# Editing a nanobody against FabG

The target is the 3-oxoacyl-[acyl-carrier-protein] reductase FabG from a Moraxellaceae bacterium.

Target sequence: MTKSMAREMARKNILVNAIAPGFIQTEMTDILPEEVKLEMLKNIPLQRFGSPNDIADAVEFLISDKASYITGQVLSVNGGFYM

Starting nanobody, numbered sequentially along its chain: QVQLVESGGGLVQPGGSLRLSCAASGSIFDNSYLGWYRQAPGKQRELVAHISSDGRTVYADSVKGRFTISRDNAKNTVYLQMNSLKPEDTAVYYCNEIVIYSSDGIVVVIRDDDSWGQGTQVTVSS

Predicted complex (target, then binder):
């Protein structure tokens, strides 16, 4: 989806990218049992959940002038979690 | 599809302040960022600040601590309060929209680099 939308929009100078979050610490994840959280962490090479700021920083990069030649990409922000 | 009208520019001395307004007409996507860009003569347009509909903010490093973006959703208006202005802040300031939405746990970012208004000139000079 992202790649084909990016191809169609590139002729209009519209950039289309996506961010694929991993496990992000939120109020919803805070209610999970500690055992479940520990099991999730085993699958994350950085050994920590991401934060909403990790996603916001990636968005900031994609909307900046430094990303003006980047389109059709999916940026995984997941601490190295395999998906 | 969304028209954005910038206002509030002017001439100020270094150290001065200005407040820019961006009035939106037409529909505005929920969860989209509205924000400010600027373009100095001979330079590329750069991001200054963005604010989401729920108040999350993003600032360029060059303006952090000096500029504050805010949003009045009832008036469909975004404001940029610019304090401690410097000559390097001289530029035409533009308001634009970044479309951000989630689809199946993926955050999609759509950026239209061709759809810009007239802007409002900010000049910082003694």
């Amino acid at each position: 989806m992202t790649k084909s939308m990016a191809r169609e929009m590139a002729r209009k100078n519209i950039l289309v990218n996506a961010i694929a979050p991993g496990f992000i610490q939120t109020e919803m994840t805070d209610i999970l049992p500690e055992e479940v959280k520990l099991e999730m962490l085993k699958n994350i090479p950085l050994q920590r959940f991401g934060s909403p700021n990790d996603i916001a920083d990636a968005v900031e990069f994609l909307i900046s002038d430094k990303a003006s030649y980047i389109t059709g990409q999916v940026l995984s922000v997941n601490g190295g979690f395999y998906m | 599809q969304v028209q954005l009208v910038e206002s509030g520019g002017g001439l100020v001395q270094p150290g001065g302040s200005l407040r820019l307004s961006c009035a939106a007409s037409g529909s505005i996507f929920d969860n989209s960022y509205l924000g400010w860009y600027r373009q100095a003569p001979g330079k590329q347009r750069e991001l200054v600040a963005h604010i989401s509909s729920d108040g999350r903010t993003v600032y360029a490093d060059s303006v952090k601590g000096r500029f504050t973006i805010s949003r009045d959703n009832a008036k469909n208006t975004v404001y940029l309060q610019m304090n401690s202005l410097k000559p390097e802040d001289t530029a035409v300031y533009y308001c634009n929209e970044i479309v951000i939405y989630s689809s199946d746990g993926i955050v999609v970012v759509i950026r239209d680099d061709d759809s810009w208004g007239q802007g409002t000139q900010v000049t910082v000079s003694s």

Every structure here, and every gain, loss or tie, is computed rather than measured.

1. With Ile98→Glu, Gly105→Ala, Arg111→Tyr and Asp113→Glu, all in CDR3, the binder is expected to bind far less tightly. In the starting design, binder Ile98 and Arg111 both rest against target Ile63, and Arg111 also hydrogen-bonds to the target backbone. The candidate cannot be placed reliably, so its contacts are unknown and no single edit can be blamed. The starting design remains the incumbent.

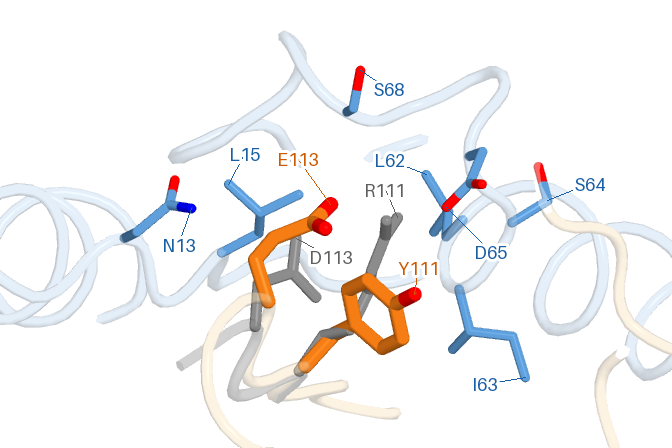
Arg111→Tyr and Asp113→Glu, with old side chains gray, new ones orange, and target residues including Asn13, Leu15 and Ile63 blue. The close-ups each come from a single predicted structure, whose polar contacts are dashed; the discussion ignores those that don't recur across predictions.

2. With Asp30→Arg, Ile106→Tyr, Asp112→Asn and Asp113→Leu, the modelled complex seems more tightly bound. In CDR3, Tyr106 covers target Ala18, Ala20 and Val74, where isoleucine reached only Ala20. Leu113 keeps the backbone hydrogen bond to target Asn13 and adds packing against Asn13 and Leu15. Binder residue 112 still meets target Ile14, and residue 30 makes no lasting contact. Better coverage of nonpolar surface is a plausible cause, though the edits are not separated. All four carry forward.

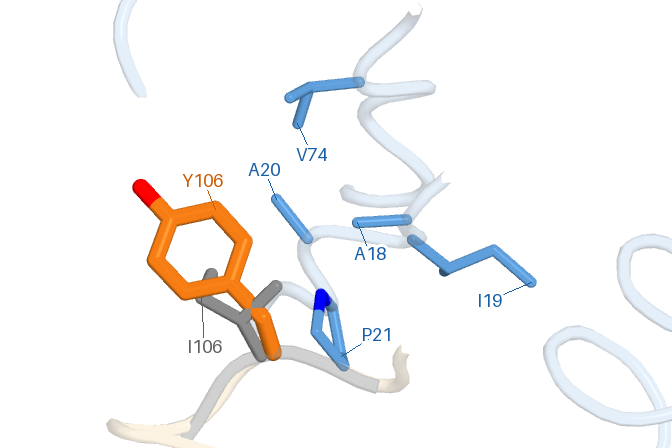
Ile106→Tyr beside target Ala18, Ala20 and Val74.

3. Ile110→Val is predicted to have essentially no effect on binding. Either side chain at this CDR3 position lies against target Val16, suggesting that isoleucine's extra carbon adds little. The incumbent stays.

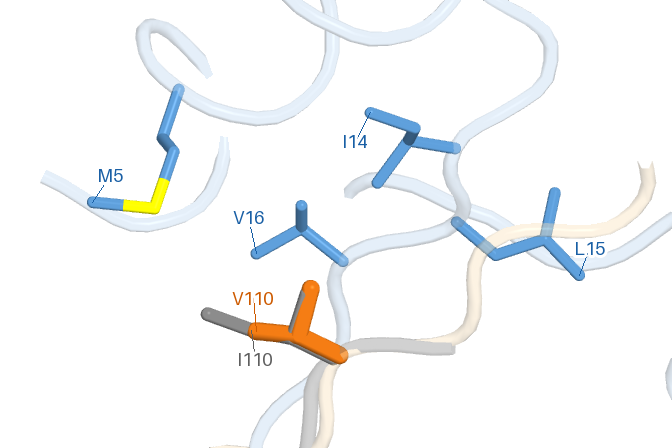
Ile110→Val with target Ile14, Leu15 and Val16.

4. For the binder carrying Ile98→Gly, Tyr101→Asp, Val107→Ile and Leu113→Asp, predicted association is strongly disfavored relative to the incumbent. No trustworthy arrangement of the complex emerges. Glycine removes the side chain that met target Ile63, and aspartate puts a charge where leucine met target Leu15. Either could hurt, as could the other edits, and none is kept.

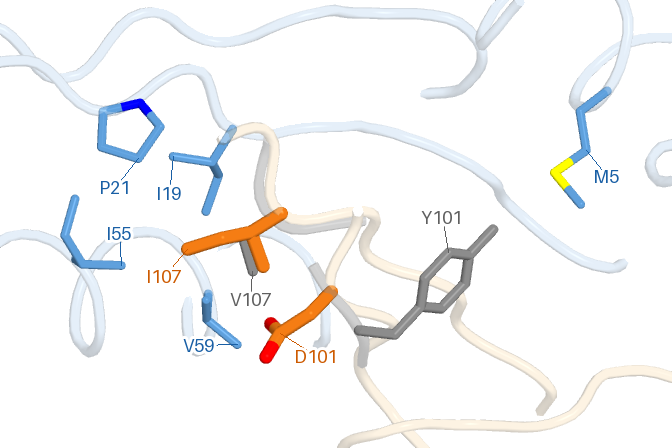
Val107→Ile and Tyr101→Asp with target Met5, Ile19 and Val59.

5. With Ser102→Tyr, the binder is expected to bind about as tightly. Neither side chain at this CDR3 position holds a target contact, so the ring apparently has nothing to grip. Binder Val109 picks up packing against target Val59 without evident benefit, and the incumbent stands.

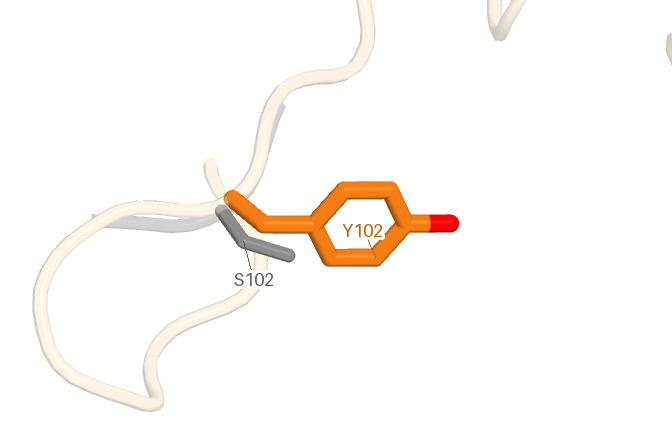
Ser102→Tyr, with no target residue near enough to draw.

6. With Arg111→Thr, the modelled complex seems more loosely bound. Threonine retains the backbone bond to target Leu15 and the contact with Ile63. It gives up arginine's packing against target Leu15, hydrogen bonds to the Ile63 and Ser64 backbone, and salt bridge to Asp65. Binder Tyr33, His50 and Val58 also lose packing. Arginine's long stem and charged tip probably both matter, and it stays.

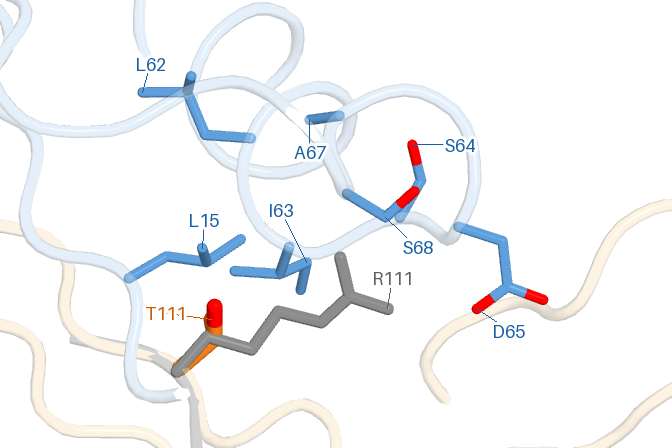
Arg111→Thr among target Leu15, Ile63, Ser64 and Asp65.

7. Asp54→Ala is predicted to be favorable for binding. This CDR2 residue has no stable target contact in either form, but binder Tyr33 now packs against and hydrogen-bonds to target Glu60. The effect appears indirect: shedding a negative charge may ease the approach to the target's acidic helix. This candidate becomes the incumbent.

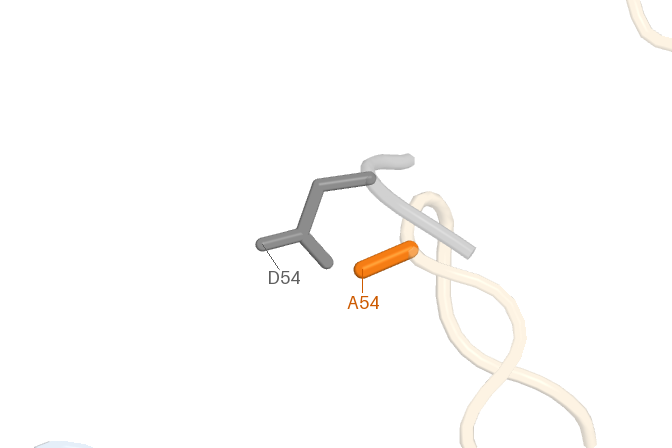
Asp54→Ala, with no target residue within drawing range.

8. For the binder carrying Tyr33→Phe, Tyr101→Leu, Arg111→Leu and Leu113→Asn, computed association is disfavored relative to the incumbent. Phe33 lacks the hydroxyl that bonded to target Glu60 and no longer sits on the helix. Leu111 cannot reproduce arginine's side-chain polar bonds, and binder Arg56 loses its salt bridge to target Asp57. Asn113 keeps leucine's contacts, and binder Arg45 gains a bridge to target Asp65. The losses seem to dominate, though no one edit can be singled out, and the set is dropped.

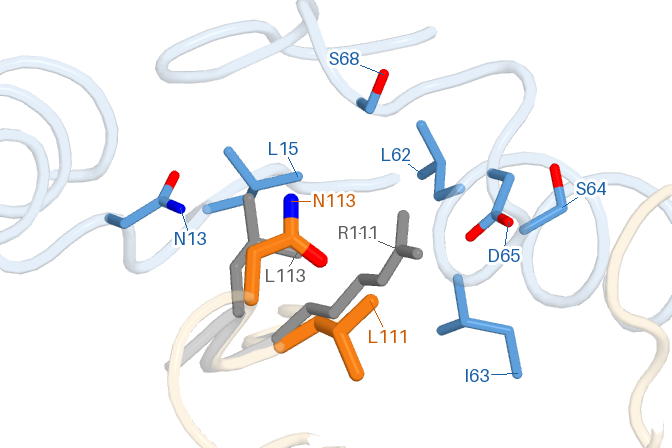
Arg111→Leu and Leu113→Asn with target Asn13, Leu15, Ile63 and Asp65.

9. With Phe29→Ser, the binder is expected to bind more tightly. This CDR1 position has no persistent target contact before or after, so the contacts do not explain the gain. Ser29 joins the incumbent.

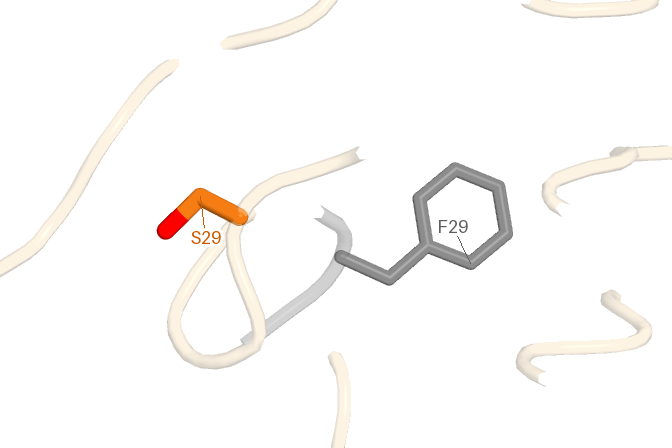
Phe29→Ser, with no target residue close enough to show.

10. With Ile98→Tyr, the modelled complex seems much more loosely bound. Tyrosine still touches target Ile63, and binder Leu113 gains contact with target Ser68, but binder Tyr33 loses its hold on target Val59 and Glu60. The larger ring may disturb how the binder seats on the helix. Ile98 is retained.

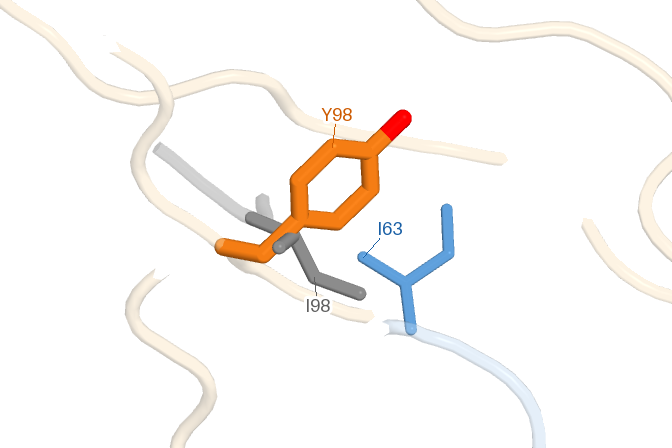
Ile98→Tyr next to target Ile63.

11. Arg56→Lys is predicted to be highly unfavorable for binding. From CDR2, arginine lies against target Ala56 and forms salt bridges with Asp57 and Glu60. Lysine keeps none of this, and binder Tyr33 loses target Val59 and Glu60, although framework residues find new contacts. Positive charge alone appears insufficient, perhaps because arginine's broad guanidinium group is better at spanning two carboxylates. The incumbent stays.

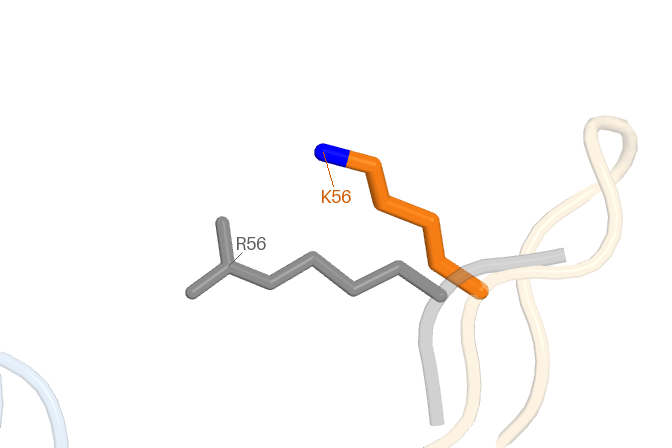
Arg56→Lys, with the old binder overlaid on the new pose and no target residue near enough to draw.

12. For the binder carrying Arg111→Ile, predicted association is strongly disfavored relative to the incumbent. Like threonine, isoleucine preserves the backbone bond to target Leu15 and packing against Ile63, but makes no polar links to target Ile63, Ser64, Asp65 or Ser68. Binder Glu46 also ends up near the like-charged target Asp65. Hydrophobic bulk seems a poor substitute for arginine's network, and the edit is dropped.

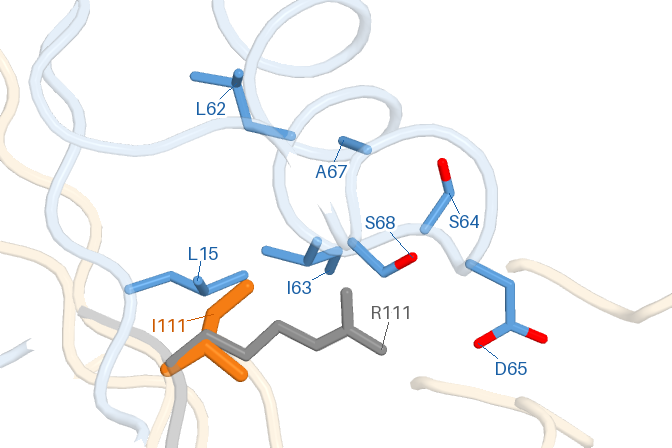
Arg111→Ile among target Leu15, Ile63, Asp65 and Ser68.

13. With Tyr33→Ser, the binder is expected to bind less tightly. The CDR1 tyrosine spreads across target Val59, Glu60 and Ile63 and hydrogen-bonds to Glu60. Serine also has a hydroxyl but is probably too short to reach. Binder Arg56 loses its salt bridges as well, suggesting that Tyr33 and Arg56 support each other. Despite new contacts elsewhere, the incumbent holds.

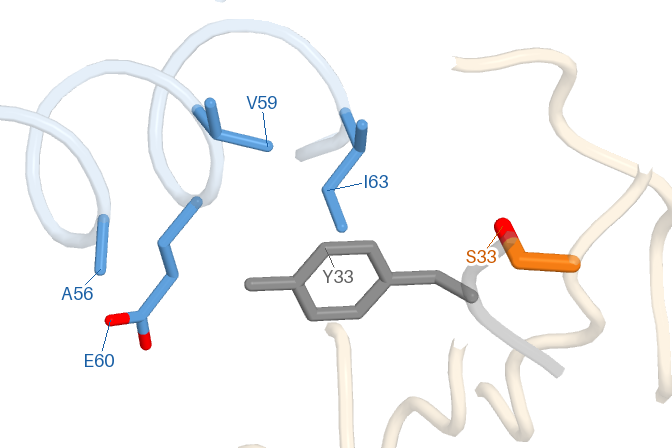
Tyr33→Ser facing target Ala56, Val59, Glu60 and Ile63.

14. With Ile98→Lys, the modelled complex seems more loosely bound. Lysine still packs against target Ile63, but binder Arg111 loses its hydrogen bond to that residue's backbone. Taken with the tyrosine result, this suggests that touching Ile63 is not enough and that a compact nonpolar side chain fits better. Ile98 stays.

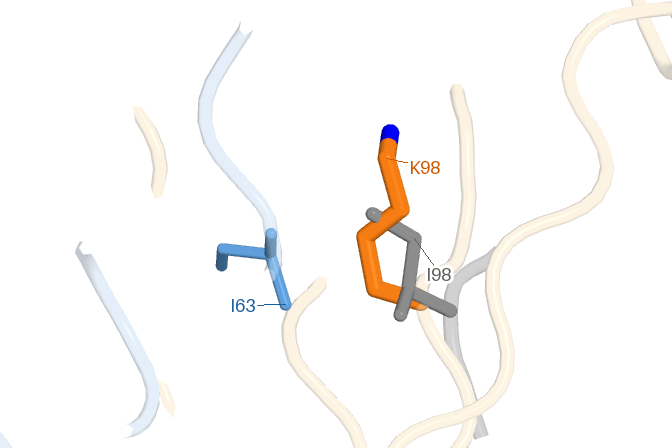
Ile98→Lys next to target Ile63.

15. Ser102→Tyr, tried again on the present incumbent, is predicted to be roughly neutral. The position still forms no lasting contact. Binder Val109 now loses the contact with target Val59 that it gained in candidate 5, a reason not to read much into one flickering contact. The edit is not kept.

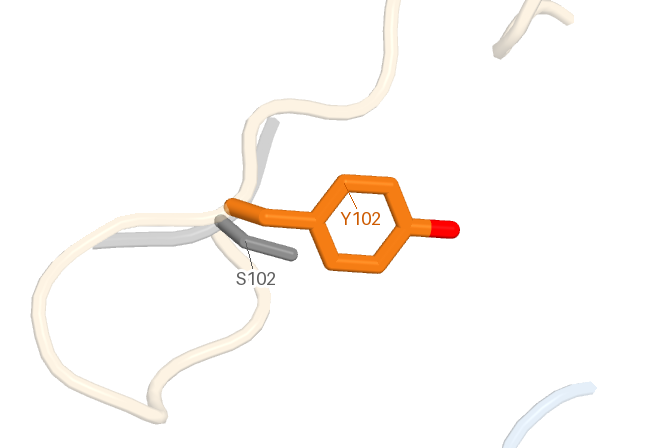
Ser102→Tyr, with no target residue within drawing range.

16. For the binder carrying Ile98→Leu, Val107→Ile, Ile110→Tyr and Leu113→Asp, computed association is strongly disfavored relative to the incumbent. Leu98 still meets target Ile63, the backbone bonds from binder positions 107 and 113 survive, and Tyr110 adds packing against target Ile14 and Val16. However, Asp113 no longer packs against target Asn13, and binder Tyr33 loses target Val59 and Glu60. Those losses may outweigh the gains, but the responsible edit is unresolved. The incumbent stands.

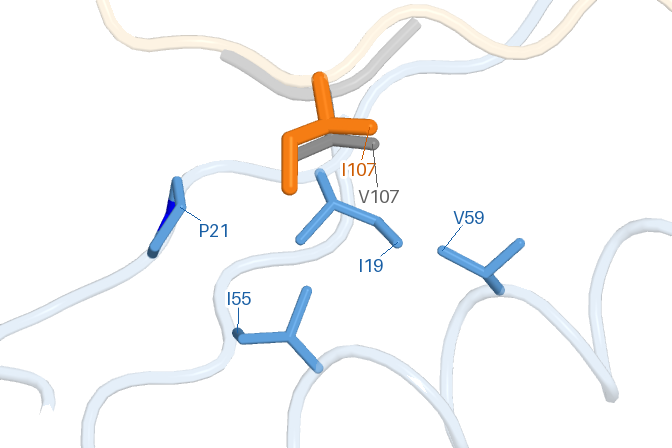
Val107→Ile with target Ile19, Pro21, Ile55 and Val59.

17. With Asn112→Glu, the binder is expected to bind about as tightly. Both residues lean against target Ile14, as the original aspartate did, so this contact seems tolerant of changes in charge and length. Asn112 remains.

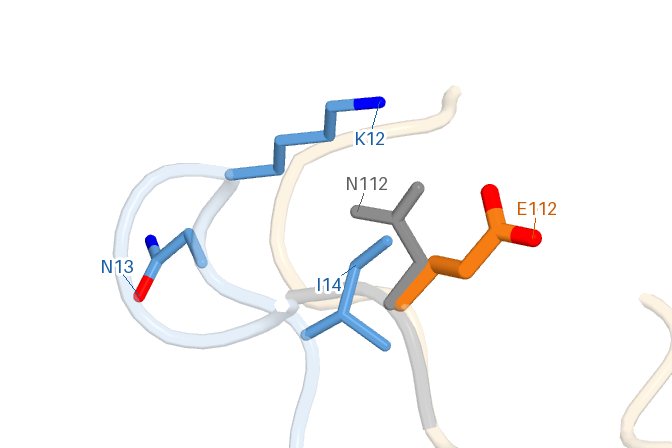
Asn112→Glu beside target Lys12, Asn13 and Ile14.

18. With Tyr101→Asp, Tyr106→Lys, Asn112→Asp and Leu113→Asp, the modelled complex seems much more loosely bound. Lys106 keeps target Ala20 but loses Val74, and Asp113 again gives up packing against target Asn13. Binder Tyr33 and Ile100 also lose contacts with the helix. Charged groups probably suit the nonpolar surface around target Val74 and Leu15 poorly, although the edits cannot be judged separately. None carries forward.

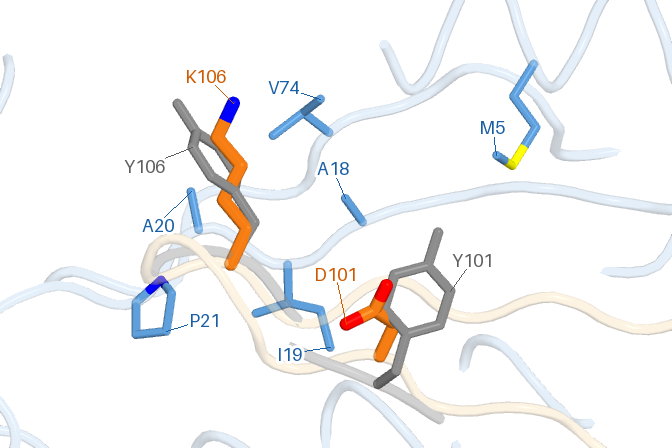
Tyr106→Lys and Tyr101→Asp with target Met5, Ala20 and Val74.

19. Arg56→Glu is predicted to be highly unfavorable for binding. The contacts with target Ala56, Asp57 and Glu60 vanish, and binder Tyr33 again loses target Val59 and Glu60. Repulsion may contribute, but lysine also fares badly, so the likelier shared cause is the loss of arginine's particular bonding geometry. The incumbent stays.

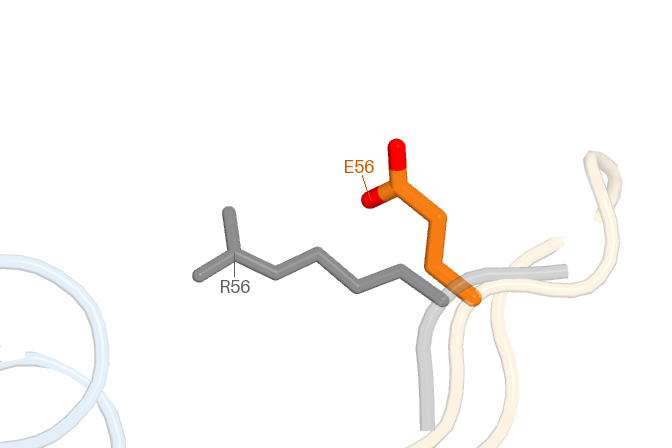
Arg56→Glu, with the old binder overlaid on the new pose and no target residue close enough to show.

The best design overall is candidate 9, carrying Phe29→Ser, Asp30→Arg, Asp54→Ala, Ile106→Tyr, Asp112→Asn and Asp113→Leu. It is predicted to bind far better than the start, with moderate confidence in its modelled interface.

Final sequence: QVQLVESGGGLVQPGGSLRLSCAASGSISRNSYLGWYRQAPGKQRELVAHISSAGRTVYADSVKGRFTISRDNAKNTVYLQMNSLKPEDTAVYYCNEIVIYSSDGYVVVIRNLDSWGQGTQVTVSS

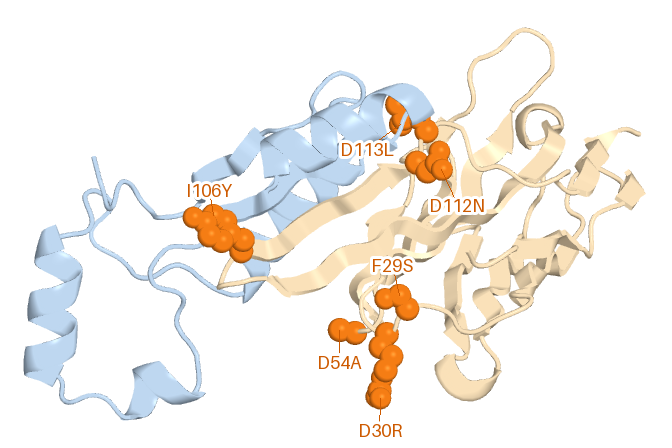
The whole final complex, with the target pale blue, the binder pale orange and side chains that differ from the start as orange spheres.

The predictions favor a binder whose CDR3 runs along the target's strand, with the backbones of binder residues 107, 109, 111 and 113 bonded to target Ile19, Asn17, Leu15 and Asn13. Along it they favor uncharged side chains that add packing, such as Tyr106 and Leu113, though these were only tested in groups. Binder position 110 tolerates valine, 112 glutamate and 102 tyrosine.

Against the target's helix and the following loop, they favor arginine at binder position 56 for target Asp57 and Glu60, and at 111 for target Asp65 and the nearby backbone. They also favor tyrosine at 33, for both packing and hydrogen bonding, and isoleucine at 98 against target Ile63. Binder Ser29 and Ala54 help without steady contact. The predictions argue against replacing either arginine, even with lysine at 56, shrinking Tyr33, or putting a bulky or charged residue at 98, and more tentatively against charges at 106 and 113.